User: My target is bacteriophage lambda head decoration protein D, from Marinitoga: MLDRKVSIVPVDVTTAIPKGSIVEYNSTNQSYAKLSAGTPAGILAEDVAASQIPAQAAVIFFGVVYEDELDAGVTVTEDLKAQLRQVGIFLESREQA

The starting nanobody is: QVQLVESGGGLVQAGGTLKLSCAASGSIDSILSMAWYRQAPGKQRELVASIYDNGYKPYADSVKGRFTISKDNAENTLYLRMNSLKPEDTAVYYCKAYILRRGRLESYWGQGTQVTVSS

Here is the predicted structure of the unmutated complex.
């Protein structure tokens, strides 16, 4: 059973993007970028430094991701969980009650 | 272990051509992507060109039209053909690869090869 599918993709990084950030796909540029107005497409698996051209970066596209692996700036809502499920990413909590 | 070894650097006059190679060896399941970086003295390392499995090959603006990235998947070797070289291309050139090894994604850097372009 595969735990995660990770691919190396071009990421637009005008400013550094931390590991665990949500990314969206820009079909015009054929690259990914930090989520803003688009639809969640994946989760950065590494910190990515700013680059004049799209940087190569590991992105999680499928599988289980724990909420504590997300960047601290990401707010986990039920809408975000639902959007990530649509692309095959399942957010789970490590903490037990 | 995995090793990336660059070669093909040297001293060349402005307007000249060099072809860099980066051979990957060791315990490798597959190579997911490769790229060339360079670092001039006193400057930050910068991405020069990348090659992706879908054929996308982004180049830094400063090298577009002069440099060509390519790879030989059978030899696990990345290439950079550098035409119309300029003194500002002088740098140590590094190969980077994302490699799948025993089901784990790892990244590796080569040791670098010096390119010196004289005016």

How does it sit?

Advisor: Numbering each chain sequentially, CDR1 residues Leu32 and Ser33 rest on target Ile8, while Ser33 and the Met34 backbone hydrogen-bond to target Gln56. In CDR2, Ser50 meets target Gln56, Tyr56 meets target Pro10, and Tyr52 spans target Ile8, Val9, Pro10 and Gln56. Framework Leu47 touches target Ile53.

In CDR3, Tyr98 lies against target Ile8 and hydrogen-bonds to target Glu46 and the Gln56 backbone. Leu105 covers target Val6 and Ile8.

All structures and outcomes here are computed, not measured.

User: Rate Ala35 to Thr, Tyr56 to Met and Leu105 to Ile together: helps, hurts, or neutral?

Advisor: Hurts badly, by prediction. The original residues contact target Gln56 (faintly), Pro10, and Val6 and Ile8, respectively. The mutant cannot be placed reliably, and no single mutation can be blamed.

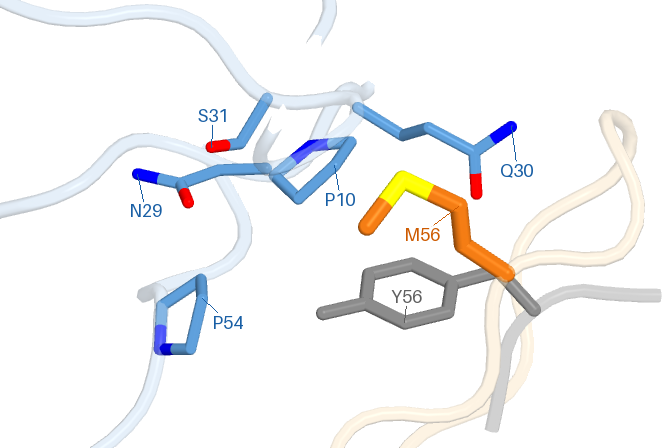
Tyr56 to Met near target Pro10, Gln30 and Pro54, with the old side chain gray, the new orange and the target blue. In every panel, a dashed line is a polar contact in that particular model; the discussion ignores those that don't recur across predictions.

User: Would a mutant with Ser33 to Tyr, Ile51 to Leu and Leu105 to Trp outcompete the baseline?

Advisor: No, it is predicted to lose heavily, with no dependable pose. Ile51 in CDR2 only grazes target Gln56. Positions 33 and 105 both touch target Ile8, which two large rings might crowd.

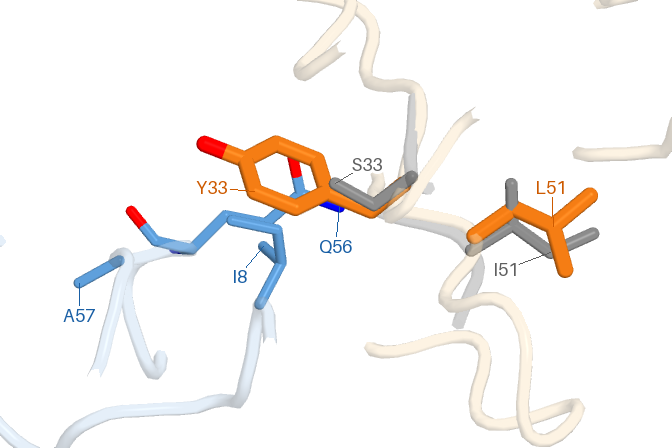
Ser33 to Tyr and Ile51 to Leu, overlaid on the baseline pose, near target Ile8 and Gln56.

User: Verdict on Ser33 to Gly, Pro58 to Lys and Leu105 to Phe?

Advisor: Predicted to be strongly detrimental. The mutant removes a side chain that bonds to target Gln56, adds a CDR2 charge near target Ile53 and puts a ring by target Val6. No convincing pose emerges to show which matters.

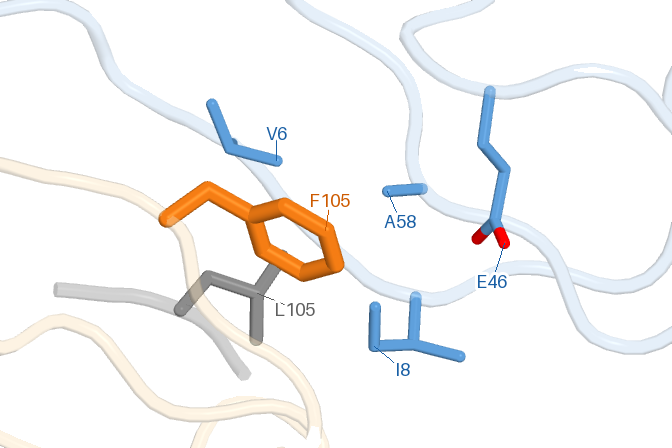
Leu105 to Phe near target Val6, Ile8 and Glu46.

User: How do Ser33 to Asn, Tyr52 to Phe and Leu105 to Ile rate?

Advisor: Neutral, as modelled. Asn33 keeps target Ile8 but lacks the hydrogen bond to Gln56. Phe52 loses target Ile8, while Ile105 retains both of leucine's contacts. Elsewhere, Pro58 gains target Ile53 and Ser50 leaves target Gln56.

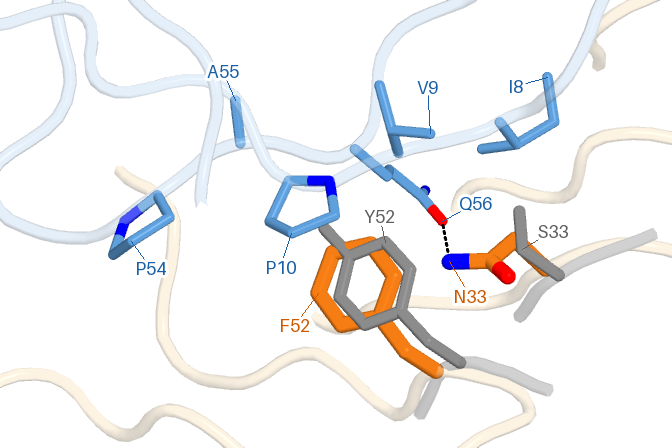
Tyr52 to Phe and Ser33 to Asn near target Ile8, Pro10 and Gln56.

User: Would Tyr59 to Phe outcompete the baseline?

Advisor: Plausibly not; they are predicted to be evenly matched. This CDR2 ring only brushes target Ile53, with or without its hydroxyl.

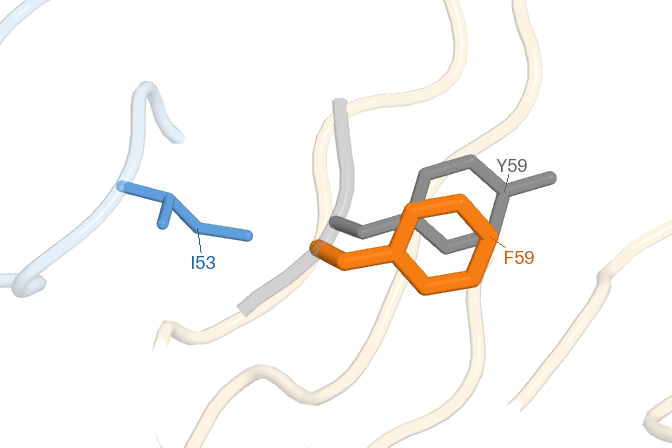
Tyr59 to Phe near target Ile53.

User: Verdict on Tyr52 to Phe, Tyr56 to Leu and Leu100 to Ile?

Advisor: Computed as neutral. Phe52 trades target Ile8 for Ala55, Leu56 keeps target Pro10, and CDR3 position 100 has no lasting contact either way. Target Gln56 gains Ala35 but loses Ser50 and its hydrogen bonds with Met34 and Tyr98.

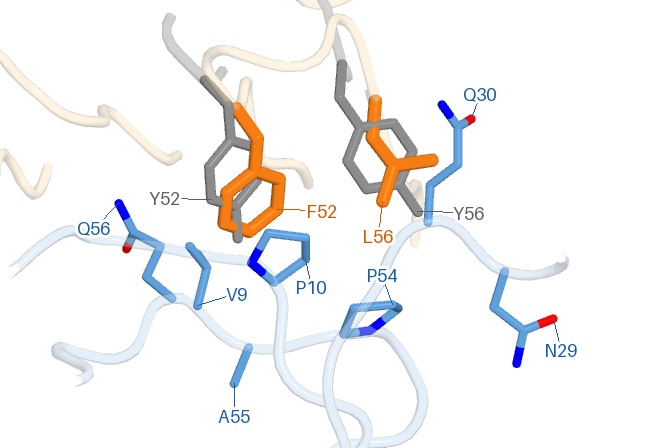
Tyr52 to Phe and Tyr56 to Leu near target Pro10, Ala55 and Gln56.

User: Rate Leu105 to Val.

Advisor: It is predicted to help, and becomes the baseline. The shorter side chain keeps target Val6 and lets go of Ile8. A compact hydrophobic residue may fit more easily, though losing a contact does not itself explain the gain.

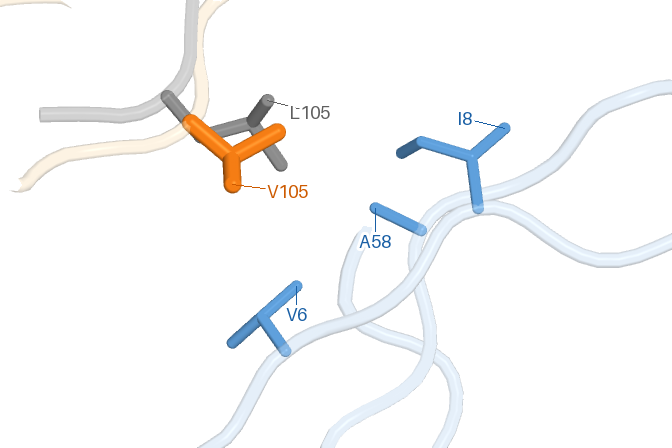
Leu105 to Val near target Val6 and Ile8.

User: Would Ser50 to Thr beat that baseline?

Advisor: No, it is expected to lose. Both residues touch target Gln56, but the Met34 backbone's hydrogen bond to it disappears. The added methyl may nudge the glutamine out of place.

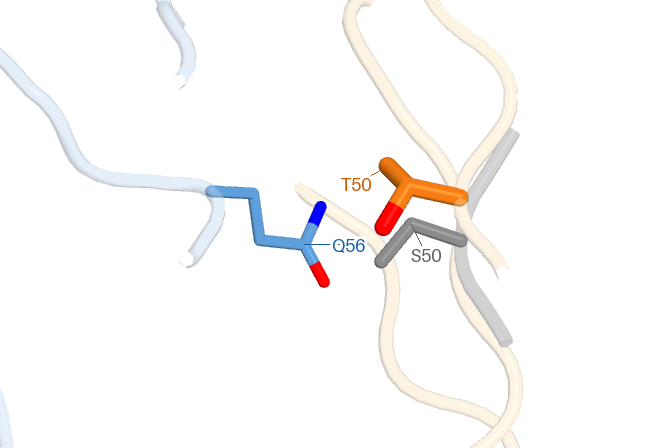
Ser50 to Thr near target Gln56.

User: Verdict on Asp53 to Glu, Tyr56 to Leu and Pro58 to Phe?

Advisor: Beneficial in the prediction, so all three CDR2 mutations carry forward. Where proline only skims target Ile53, Phe58 lies against target Pro10 and Pro54. Position 56 switches from target Pro10 to Gln30, and neither acid at 53 makes steady contact.

Tyr52 picks up target Ile8 and a hydrogen bond to the Gln56 backbone, and Val105 reaches target Ile8. Target Gln56 loses Ser50 and bonds from the Met34 and Ile51 backbones. Aromatic rings stack well on prolines, which may contribute, but the credit belongs to the set.

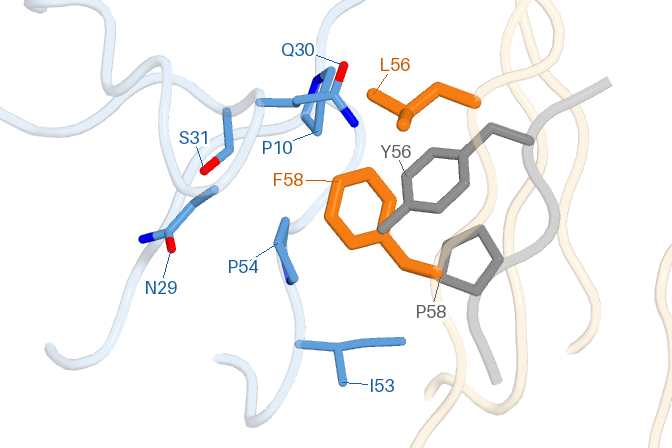
Pro58 to Phe and Tyr56 to Leu near target Pro10, Gln30 and Pro54.

User: Does Ser33 to Gly alone help, hurt, or neither?

Advisor: It is predicted to hurt severely, leaving no trustworthy pose. Serine touches target Ile8 and bonds to Gln56. Asparagine is tolerated without that bond in an earlier combination, so lost packing or extra flexibility may be glycine's larger problem.

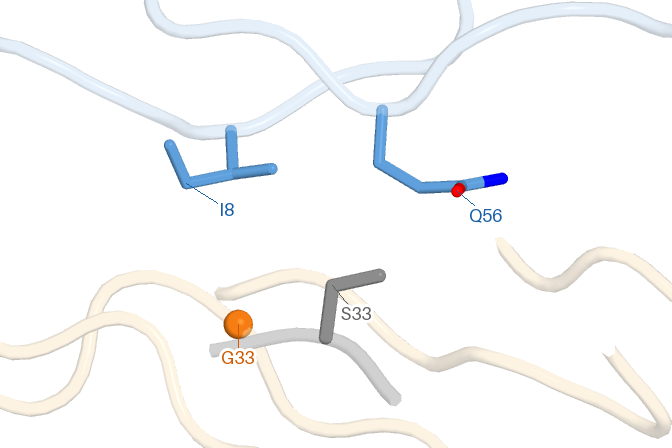
Ser33 to Gly near target Ile8 and Gln56.

User: Would Tyr52 to Met outcompete the baseline?

Advisor: No, the prediction has it losing. Methionine keeps target Pro10 and Gln56 but gives up Ile8, Val9 and the backbone hydrogen bond. Leu56 also loses target Gln30, although Tyr98 gains a bond to the target Gln56 backbone. A flexible chain probably covers these strands less well than a ring.

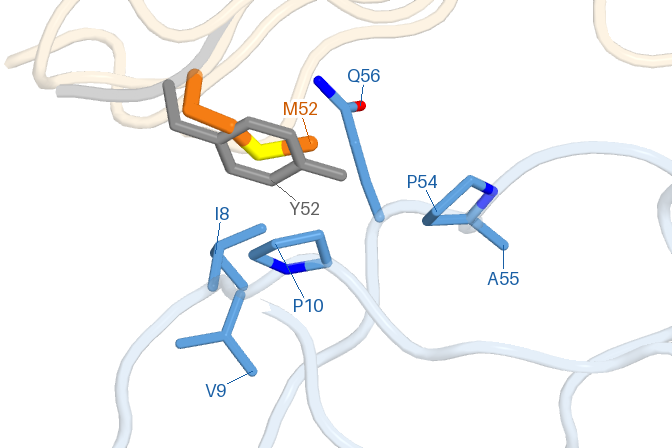
Tyr52 to Met near target Ile8, Val9, Pro10 and Gln56.

User: Verdict on Leu56 to Tyr, Phe58 to Trp and Lys96 to Pro?

Advisor: Very detrimental, as computed, with no reliable placement. The mutant alters the residues facing target Gln30, Pro10 and Pro54, plus a CDR3 lysine that grazes target Gln56. Added bulk or a constrained backbone could be responsible.

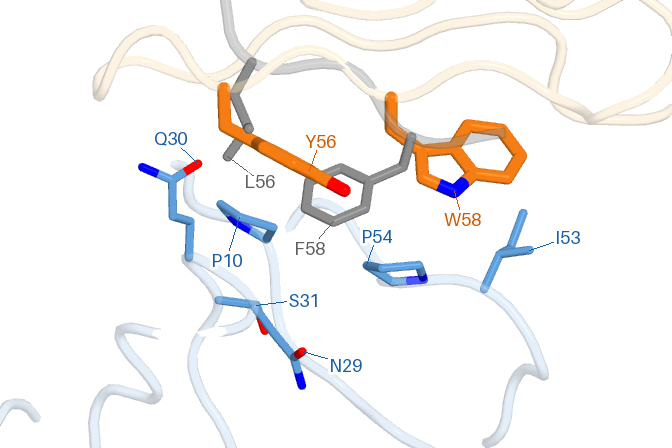
Phe58 to Trp and Leu56 to Tyr near target Pro10, Gln30 and Pro54.

User: Rate Lys96 to Pro by itself.

Advisor: It hurts in the prediction, though less than the triple mutant. The faint contact with target Gln56 goes, while Phe58 gains target Ile53. That explains little; proline may distort the backbone supporting CDR3.

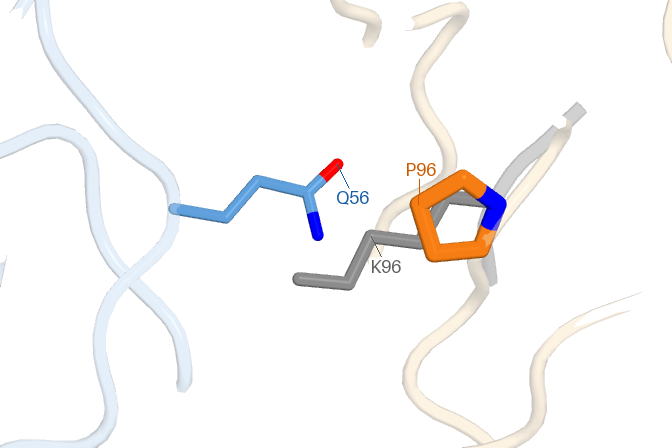
Lys96 to Pro near target Gln56.

User: Would Tyr52 to Phe alone beat the baseline?

Advisor: Plausibly not; their predicted binding is about equal. Phenylalanine keeps target Ile8, Val9, Pro10 and Gln56, losing only the hydrogen bond. Set beside methionine, this suggests the ring matters more than the hydroxyl.

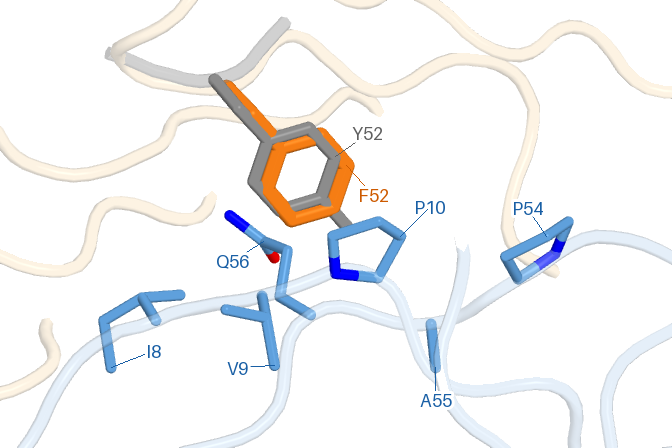
Tyr52 to Phe near target Ile8, Val9, Pro10 and Gln56.

User: Verdict on Met34 to Gly?

Advisor: Predicted to be beneficial, and it joins the baseline. Either residue scarcely meets target Gln56, but the Ser33 backbone now bonds to that glutamine and Leu47 gains target Ala55. Glycine may let CDR1 settle differently.

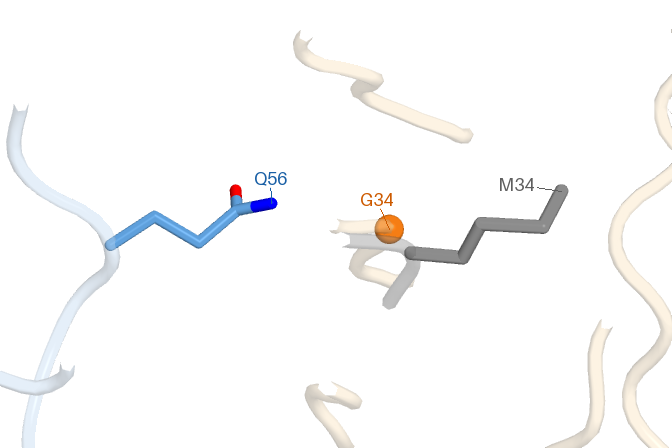
Met34 to Gly near target Gln56.

User: And Ala35 to Ser: helps, hurts, or neutral?

Advisor: Hurts, as modelled. Serine keeps alanine's contact with target Gln56 and adds a hydrogen bond, so the contacts do not explain the loss. Stripping water from the hydroxyl may cost more than the bond repays.

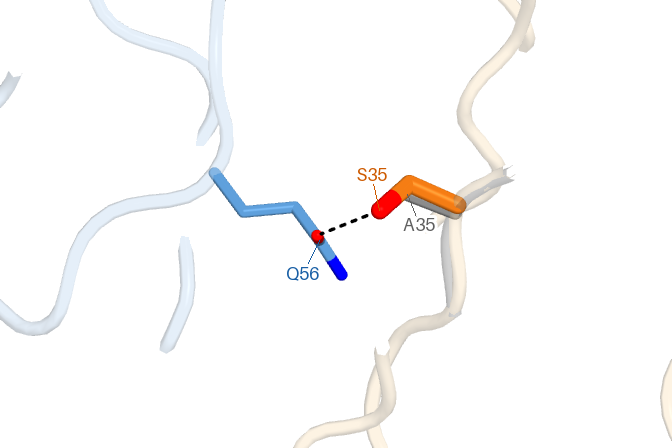
Ala35 to Ser near target Gln56.

User: Which design is best overall?

Advisor: The one carrying Met34 to Gly, Asp53 to Glu, Tyr56 to Leu, Pro58 to Phe and Leu105 to Val. It has a confidently modelled interface and is predicted to bind far better than the start: QVQLVESGGGLVQAGGTLKLSCAASGSIDSILSGAWYRQAPGKQRELVASIYENGLKFYADSVKGRFTISKDNAENTLYLRMNSLKPEDTAVYYCKAYILRRGRVESYWGQGTQVTVSS

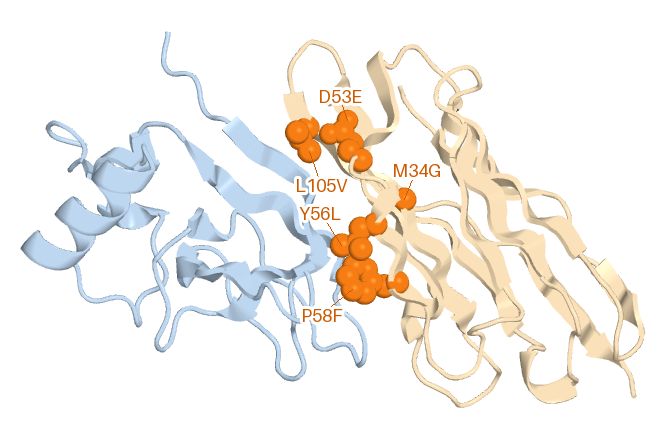
The final complex, with the target pale blue, the binder pale orange and mutated side chains as orange spheres.

User: What does this target want from a binder?

Advisor: The predictions favor hydrophobic cover over target Ile8, Val9 and Pro10, with small residues around target Gln56. On the binder, that means Tyr or Phe at 52, plus Ser33, Gly34, Ala35, Ser50 and a compact Val105. Leu56 and Phe58 are favored as a set with Glu53. Leu32, Leu47 and Tyr98 also carry the interface, though no mutant tests them.

The predictions disfavor glycine at 33, serine at 35, threonine at 50, methionine at 52 and proline at 96. Large rings at 33 or 105 and tryptophan at 58 are suspect, but appear only in combinations.